The target is a secretion system C-terminal sorting domain-containing protein from Candidatus Marinimicrobia, or possibly one domain of it.

Target sequence: MAENYALDPAYPNPFNVPFTLPFSLNESMHVTVDLFTLNGRKLMTVVDYDFGTGNHELMVNTDNLASDLYVVRTVINGHPNLQKVVLLK

Starting antibody Fv, with heavy (HC) and light (LC) chains each numbered sequentially: VH: EVQLVESGGDLVKPGGSLKLSCAASRFTFSDYWMSWVRQTPDKRLEWVATISSRGGATYYPDSVKGRFTISRDNAKNTLYLQMSSLRSEDTAMYYCARDEDTPMDYWGQGTSVTVSS VL: DVVMTQTPLSLPVSLGDQASISCRSSQSLLHDVGFTYLHWYLQKPGQSPKVLMYKASNRFSGVSDRFSGSGSGTDFTLKISRVEAEDLGVYFCSQHVVVYATFGAGTKLELK

Here is the predicted structure of the unmutated complex.
């Protein structure tokens, strides 16, 4: 079954700033990426943008965050995807 | 504390149009996704639209898709809902709500829309 | 769509009673990061809904510890240990991560 996009795990994980979020799109789509604390407090909007077809690597710079566990929420085509990322400084 | 104030509700005839506004204050509006939720006369809650923090993505249920348009002006801290082709089943109290990974944590007081011939 | 089913629809109580409200979802609300995206709202008479509980068991800021939430997967319960007059109103459960929120029909907590 063909999918219109694929979202891969963020890497490195654990990371020491930055981490990369890879995804591929089979057609142009709107992608949002937001970063949260484990408790659900929003830290930043990474992107809220239209991406073209192809492979993308989104680098997420978190210079001002402490070592901790964070949640990345990626919404593509109305489908939220949640990942844990671990910052170890 | 977060403040959300809706306006623009009115009595309209079927097939009509109406634009609702929601003024936001006491938080950084441009950091948050925002939603409209309506409460019908039978007191049921129905989500009707969501917009991403910078306005790049919008989402609707099938019941309003193609008839309603959510938008925002982050410079004015204002959320909008443009409603067209209104039907009697669109009669409801319309709330704006701050939306994110947590629940819709703050709701306005609502603005009333009645669609009646 | 994720269907949320609340029982009972009406719950008559006396002040000081314990109260229990059930919510079932048509799909598991547990997500890969380990959170359960089930929320509770209270709408007091003449007011808009206000968040009460989030992610099944967490009380929102300012909510009395008389409220507790439990459950996972598809079956959830909100409990009130001692009902006070300020607790009267309609309780809604909802599933929600960011879009496509759905709500239960509500449970009206009212005096006998």
């Amino acid at each position: 079954m063909a999918e219109n996009y694929a979202l891969d795990p963020a890497y490195p994980n654990p990371f020491n700033v930055p981490f990369t979020l890879p995804f591929s799109l089979n057609e142009s789509m709107h992608v949002t990426v937001d970063l949260f604390t484990l408790n659900g407090r929003k830290l930043m909007t990474v992107v809220d943008y239209d991406f073209g077809t192809g492979n993308h690597e989104l680098m997420v710079n978190t210079d001002n965050l402490a070592s901790d566990l964070y949640v990345v929420r990626t919404v593509i085509n109305g489908h939220p995807n949640l990942q844990k990322v671990v910052l170890l400084k | 504390e977060v403040q959300l104030v809706e306006s623009g509700g009115d009595l309209v005839k079927p097939g009509g149009s109406l634009k609702l506004s929601c003024a936001a204050s006491r938080f950084t509006f441009s950091d948050y996704w925002m939603s409209w939720v309506r409460q019908t006369p039978d007191k049921r809650l129905e989500w009707v639209a969501t917009i991403s923090s910078r306005g790049g993505a919008t989402y609707y249920p099938d019941s309003v898709k193609g008839r309603f348009t959510i938008s925002r002006d982050n410079a004015k801290n204002t959320l909008y809902l443009q409603m067209s082709s209104l039907r009697s089943e669109d009669t409801a109290m319309y709330y704006c709500a701050r939306d994110e990974d947590t629940p819709m944590d703050y709701w306005g007081q609502g603005t009333s829309v009645t669609v009646s011939s | 769509d994720v269907v949320m089913t609340q029982t009972p629809l009406s719950l008559p109580v006396s002040l000081g009673d314990q109260a229990s409200i059930s919510c079932r979802s048509s799909q598991s609300l547990l997500h890969d990061v380990g959170f359960t995206y089930l929320h509770w709202y209270l709408q007091k008479p003449g007011q808009s809904p206000k968040v009460l509980m989030y992610k099944a068991s967490n009380r929102f800021s300012g909510v009395s510890d008389r409220f507790s939430g439990s459950g996972s997967g598809t079956d959830f319960t909100l409990k009130i240990s001692r009902v006070e007059a300020e607790d009267l109103g309609v309780y809604f459960c909802s599933q929600h991560v960011v879009v496509y929120a759905t709500f239960g029909a509500g449970t009206k907590l009212e005096l006998k």

All structures and outcomes here come from computed predictions, not from measurements of binding.

## Variant 1: HC D31N

Q: Does HC D31N improve predicted recognition of the target?

A: Yes, and it becomes the parent. This CDR-H1 position keeps its backbone hydrogen bond to target K42, and neighbouring HC Y32 now packs against that lysine. Swapping a carboxylate for a neutral amide may help the loop settle, though the new side chain shows no contact of its own yet.

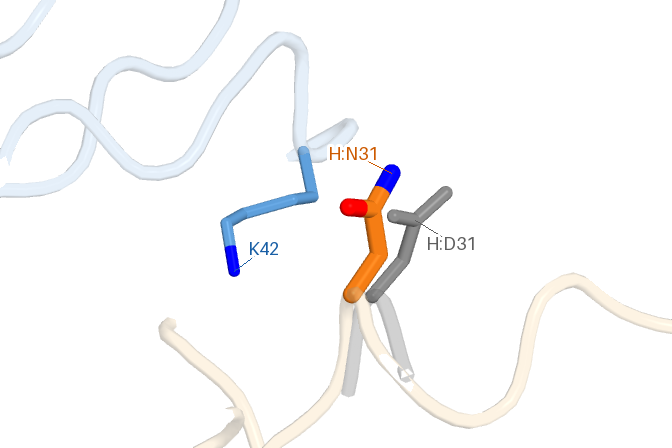
HC D31N beside target K42, with the old side chain gray, the new one orange and target residues blue. Here and below, any dashes link polar atoms that lie close in one sampled model; the discussion ignores those that don't recur across predictions.

## Variant 2: HC D101W

Q: Is HC D101W worth synthesizing for tighter binding?

A: Likely so: predicted binding improves, and the mutation is carried forward. The CDR-H3 aspartate lay against target F36, whereas tryptophan covers target R73, V75 and P80. A broad aromatic ring plausibly suits these nonpolar groups and the arginine's flat face.

HC N31 and S53 also gain contacts with target T45. The gain comes despite LC V97 and V98 losing their packing and HC E100 approaching the like-charged target D34.

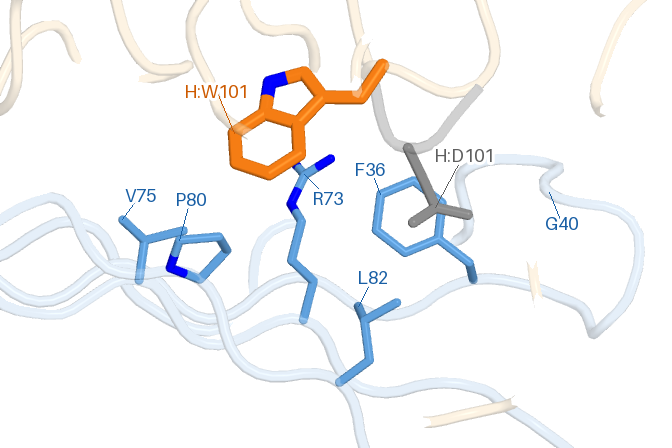
HC D101W with target F36, G40, R73, V75, P80 and L82.

## Variant 3: HC S53K and LC D32F

Q: Do HC S53K and LC D32F together weaken or strengthen binding?

A: They greatly weaken predicted binding, and no reliable pose emerges. In the parent, HC S53 in CDR-H2 packs and hydrogen-bonds against target T45, while LC D32 in CDR-L1 only grazes target N81 and L82. Lysine may be too long for the serine's niche, but either mutation could be responsible.

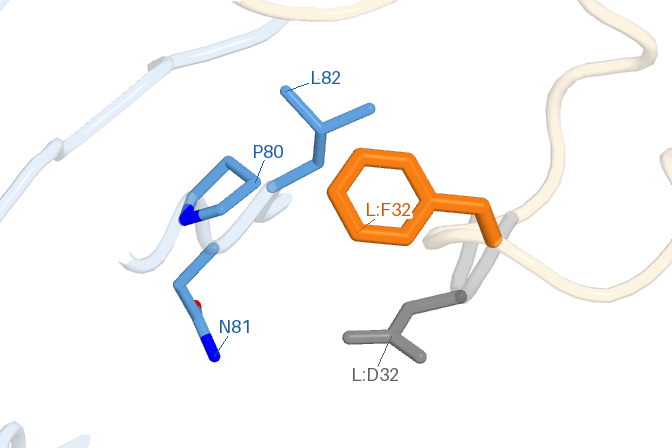
LC D32F laid onto the parent's pose, with target P80, N81 and L82.

## Variant 4: HC S53R and Y59L

Q: Do HC S53R and Y59L improve modelled recognition?

A: No, it worsens sharply, leaving no dependable pose. Arginine puts a long cation where serine met target T45, and leucine removes the CDR-H2 ring that rested on target G78. Crowding and lost packing are both plausible, and this pair cannot separate them.

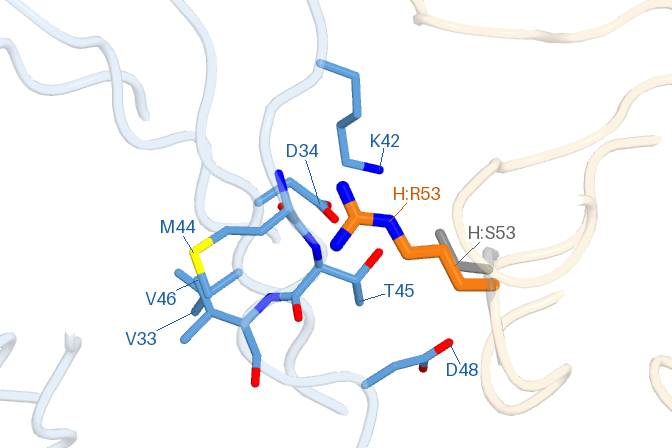
HC S53R laid onto the parent's pose, with target D34, K42, T45, D48 and nearby residues.

## Variant 5: HC S52Q and S53N

Q: Is the HC S52Q and S53N variant worth making?

A: No, it is predicted to bind far worse, and its placement is uncertain. The parent's serine side chains hydrogen-bond to target D48 and T45, respectively. Amides can form such bonds too, but their extra length may not fit this close to the target.

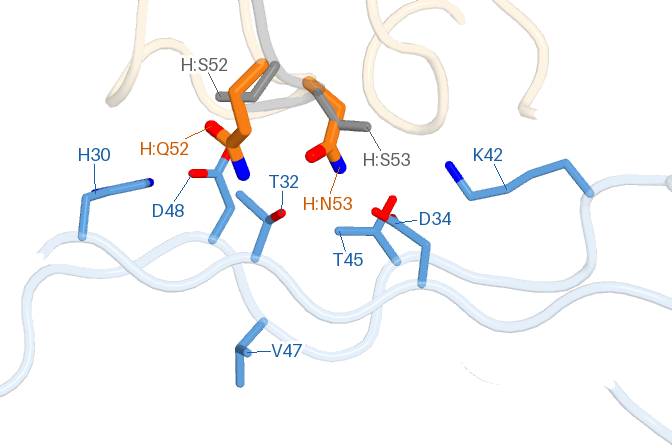
HC S52Q and S53N laid onto the parent's pose, with target H30, T32, T45, D48 and nearby residues.

## Variant 6: LC Y54N

Q: Does LC Y54N weaken or strengthen binding?

A: Neither; predicted binding holds about steady, and the parent stays. Tyrosine and asparagine at this framework position both just brush target N39, so there seems to be little to lose or gain.

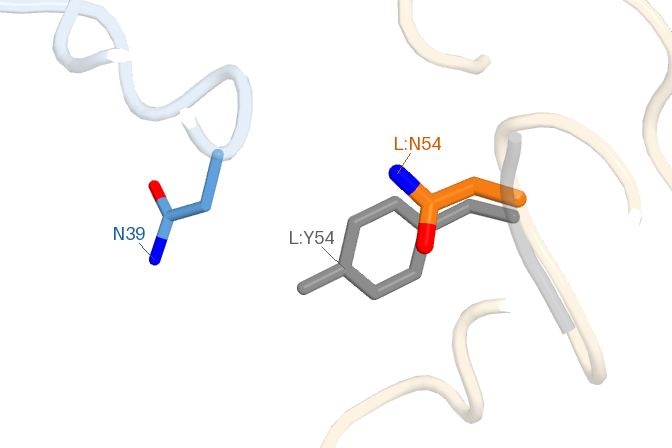
LC Y54N beside target N39.

## Variant 7: HC S52T and LC V98Q

Q: Do HC S52T and LC V98Q improve predicted recognition?

A: Yes, and both enter the parent. Threonine preserves the hydrogen bond to target D48 and adds packing on target T32, probably through its extra methyl group. In CDR-L3, glutamine reaches target P80, which valine only skimmed. Either or both may account for the gain.

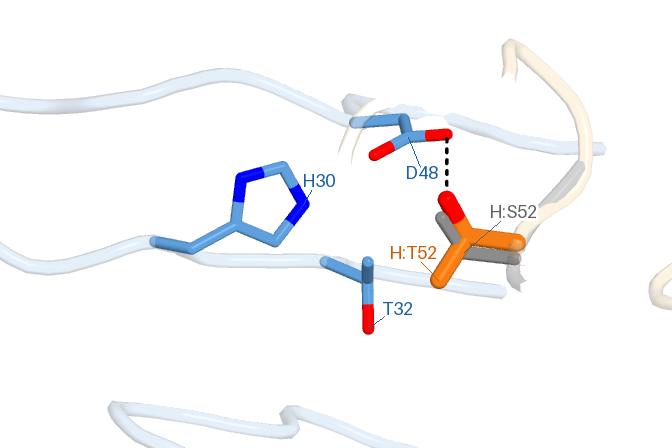
HC S52T with target H30, T32 and D48.

## Variant 8: HC W33H

Q: Is HC W33H worth synthesizing?

A: No, predicted binding falls steeply, with no trustworthy pose. This CDR-H1 tryptophan packs on target T32 and V75 and hydrogen-bonds to target D34. The smaller, more polar histidine probably cannot span all three.

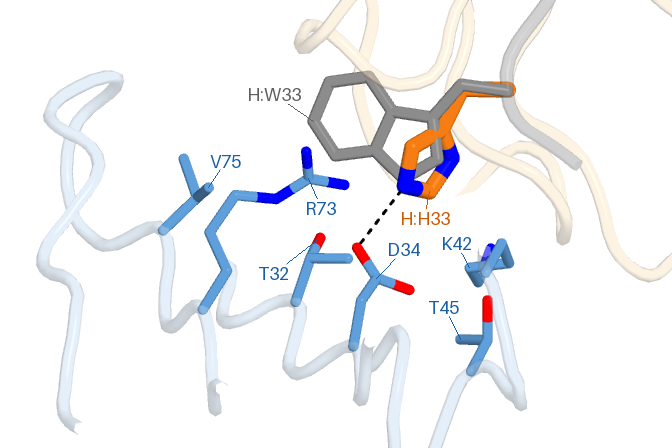
HC W33H with target T32, D34, K42, T45, R73 and V75.

## Variant 9: HC T52Y

Q: Does HC T52Y weaken or strengthen binding?

A: It weakens predicted binding severely, and the complex cannot be placed reliably. Threonine touches target T32 while bonding to target D48. Tyrosine also has a hydroxyl, but at the end of a bulky ring that likely overfills the space.

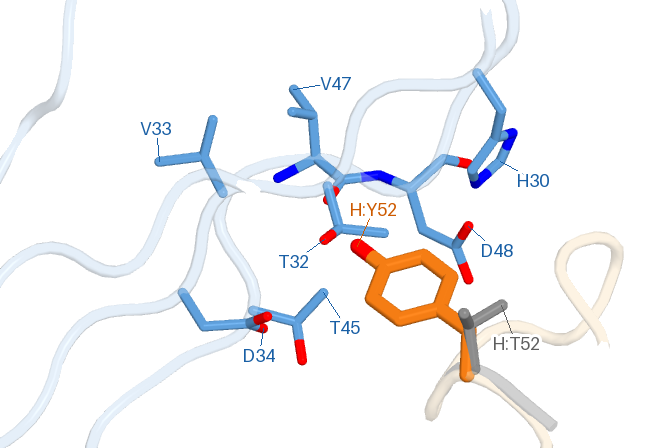
HC T52Y laid onto the parent's pose, with target H30, T32, D34, D48 and nearby residues.

## Variant 10: HC T52N and LC Y37W

Q: Do HC T52N and LC Y37W improve modelled recognition?

A: No, it becomes much worse. Asparagine hydrogen-bonds to target T32 and D48 but gives up threonine's packing. In CDR-L1, tryptophan lies on target L82 as tyrosine did. HC S53 gains a bond to target K42, while HC N31 loses its packing on target M44 and bonds to target T45. The heavy chain may have shifted, though neither mutation can be singled out.

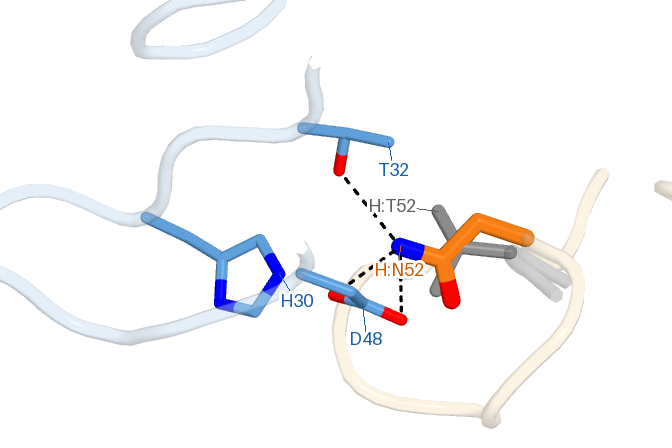
HC T52N with target H30, T32 and D48.

## Variant 11: HC R54P

Q: Is HC R54P worth making for tighter binding?

A: No, it is expected to bind far worse. Proline still packs on target T45 and D48, but it has no backbone NH, and the backbone hydrogen bond to D48 disappears. HC N31 also loses contacts with target M44 and T45. New contacts from HC T52, S53 and W101 do not compensate, suggesting that the CDR-H2 backbone needs its original bonding and shape.

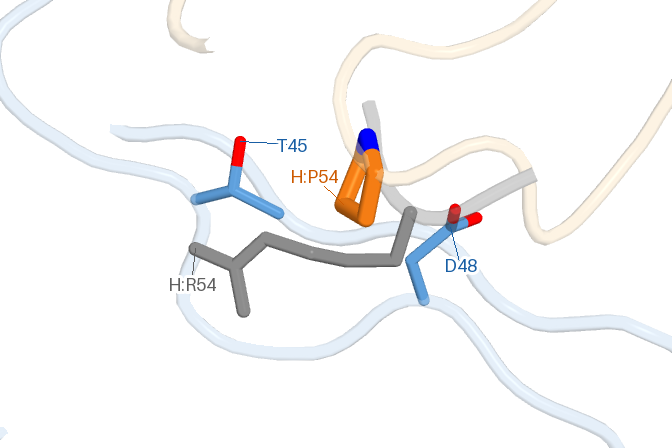
HC R54P with target T45 and D48.

## Variant 12: LC D32G

Q: Does LC D32G weaken or strengthen binding?

A: Neither; the prediction is essentially level, and the mutation is not kept. Neither aspartate nor glycine holds a lasting contact with the target, so this side chain appears dispensable.

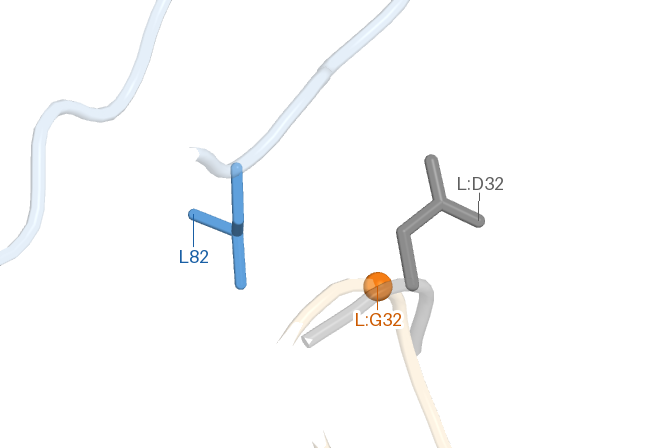
LC D32G near target L82.

## Variant 13: HC Y32Q

Q: Does HC Y32Q improve predicted recognition?

A: No, it is about the same, so the parent stands. Glutamine only grazes target K42, where the CDR-H1 tyrosine packed, and HC N31 loses its M44 packing and one T45 bond on the target. These contacts seem individually expendable.

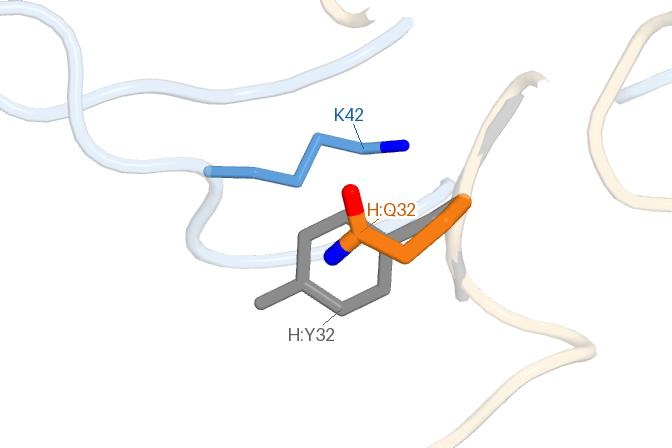
HC Y32Q beside target K42.

## Variant 14: HC Y59R

Q: Is HC Y59R worth synthesizing?

A: No, predicted binding is far poorer, and no convincing pose forms. Tyrosine rests on target G78, whose lack of a side chain lets a flat ring approach the backbone. Flexible, charged arginine probably cannot reproduce that fit. The leucine in variant 4 agrees with a need for the ring, although it came with a second mutation.

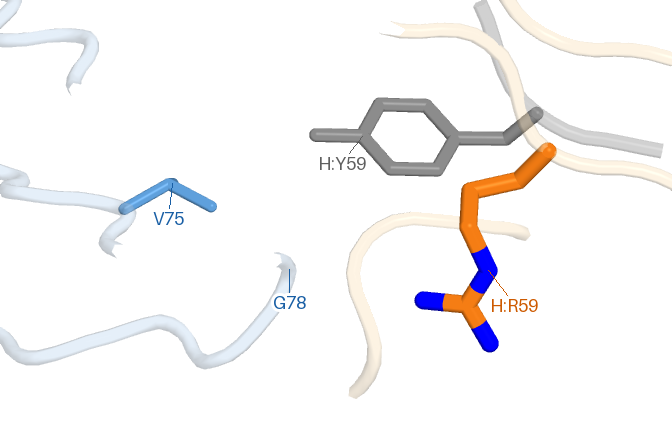
HC Y59R with target V75 and G78.

## Variant 15: HC S53A

Q: Does HC S53A weaken or strengthen binding?

A: Neither; modelled binding barely moves, and serine is retained. Alanine loses the hydrogen bond and packing with target T45 but keeps the backbone bond to target D48. Small size may therefore matter more than the hydroxyl, which fits the paired variants carrying lysine, arginine or asparagine here.

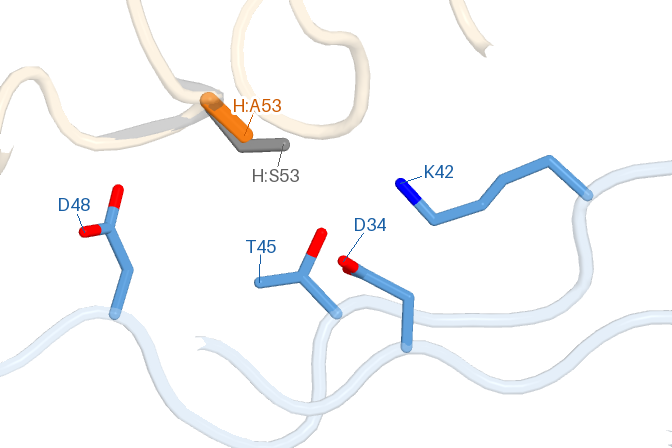
HC S53A with target D34, K42, T45 and D48.

## Variant 16: HC N31V

Q: Does HC N31V improve predicted recognition?

A: No, it worsens, and asparagine stays. Valine keeps the backbone bonds to target K42 and T45 but loses the packing on target M44 and the side-chain bonds to T45. LC Q98 also slips off target P80. An amide can donate a hydrogen bond where valine and the original aspartate cannot, which may explain the preference.

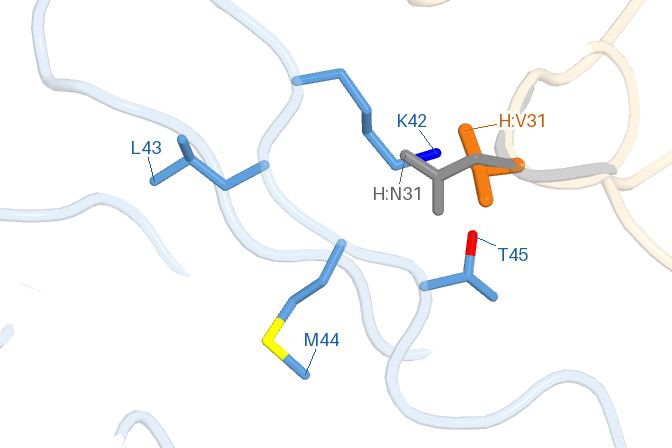
HC N31V with target K42, L43, M44 and T45.

## The resulting design

The best design is variant 7, carrying HC D31N, S52T and D101W with LC V98Q. Its predicted binding is far better than the starting design's, and its interface is modelled with confidence.

Final sequence: VH: EVQLVESGGDLVKPGGSLKLSCAASRFTFSNYWMSWVRQTPDKRLEWVATITSRGGATYYPDSVKGRFTISRDNAKNTLYLQMSSLRSEDTAMYYCARDEWTPMDYWGQGTSVTVSS VL: DVVMTQTPLSLPVSLGDQASISCRSSQSLLHDVGFTYLHWYLQKPGQSPKVLMYKASNRFSGVSDRFSGSGSGTDFTLKISRVEAEDLGVYFCSQHVQVYATFGAGTKLELK

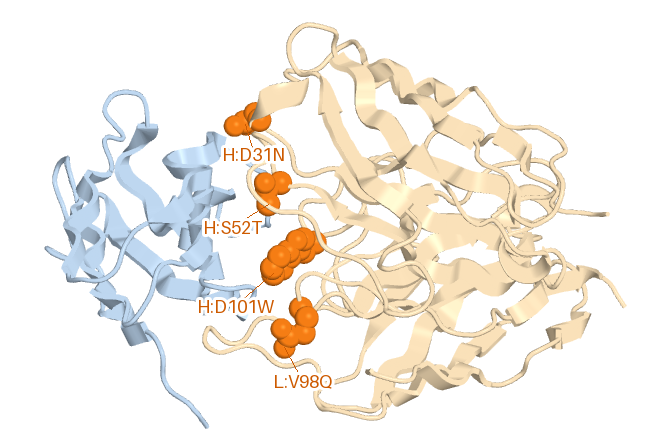
The final complex, with the target pale blue, the binder pale orange and side chains that differ from the start as orange spheres.

## What this target wants

The predictions favor aromatic rings on the target's strands and an adjoining loop: HC W33 on target T32 and V75, HC W101 on target R73, V75 and P80, and HC Y59 on target G78. Around target T45 and D48, they favor precise hydrogen bonding, with an amide at HC 31, a small hydroxyl side chain at HC 52, serine or alanine at HC 53, and a backbone NH at HC 54.

In the model, HC E100 forms salt bridges with target K42 and R73, and LC H31, V33, F35 and Y37 cover the patch around target L38, V71 and L82. None of these was mutated alone, so their importance is inferred from contacts. HC 32, LC 32 and LC 54 each tolerate the single substitution tried.

The predictions argue against bulk at HC 52, proline at HC 54, histidine at HC 33, arginine at HC 59 and valine at HC 31. Larger side chains at HC 53 also look risky, though that evidence comes only from paired mutations.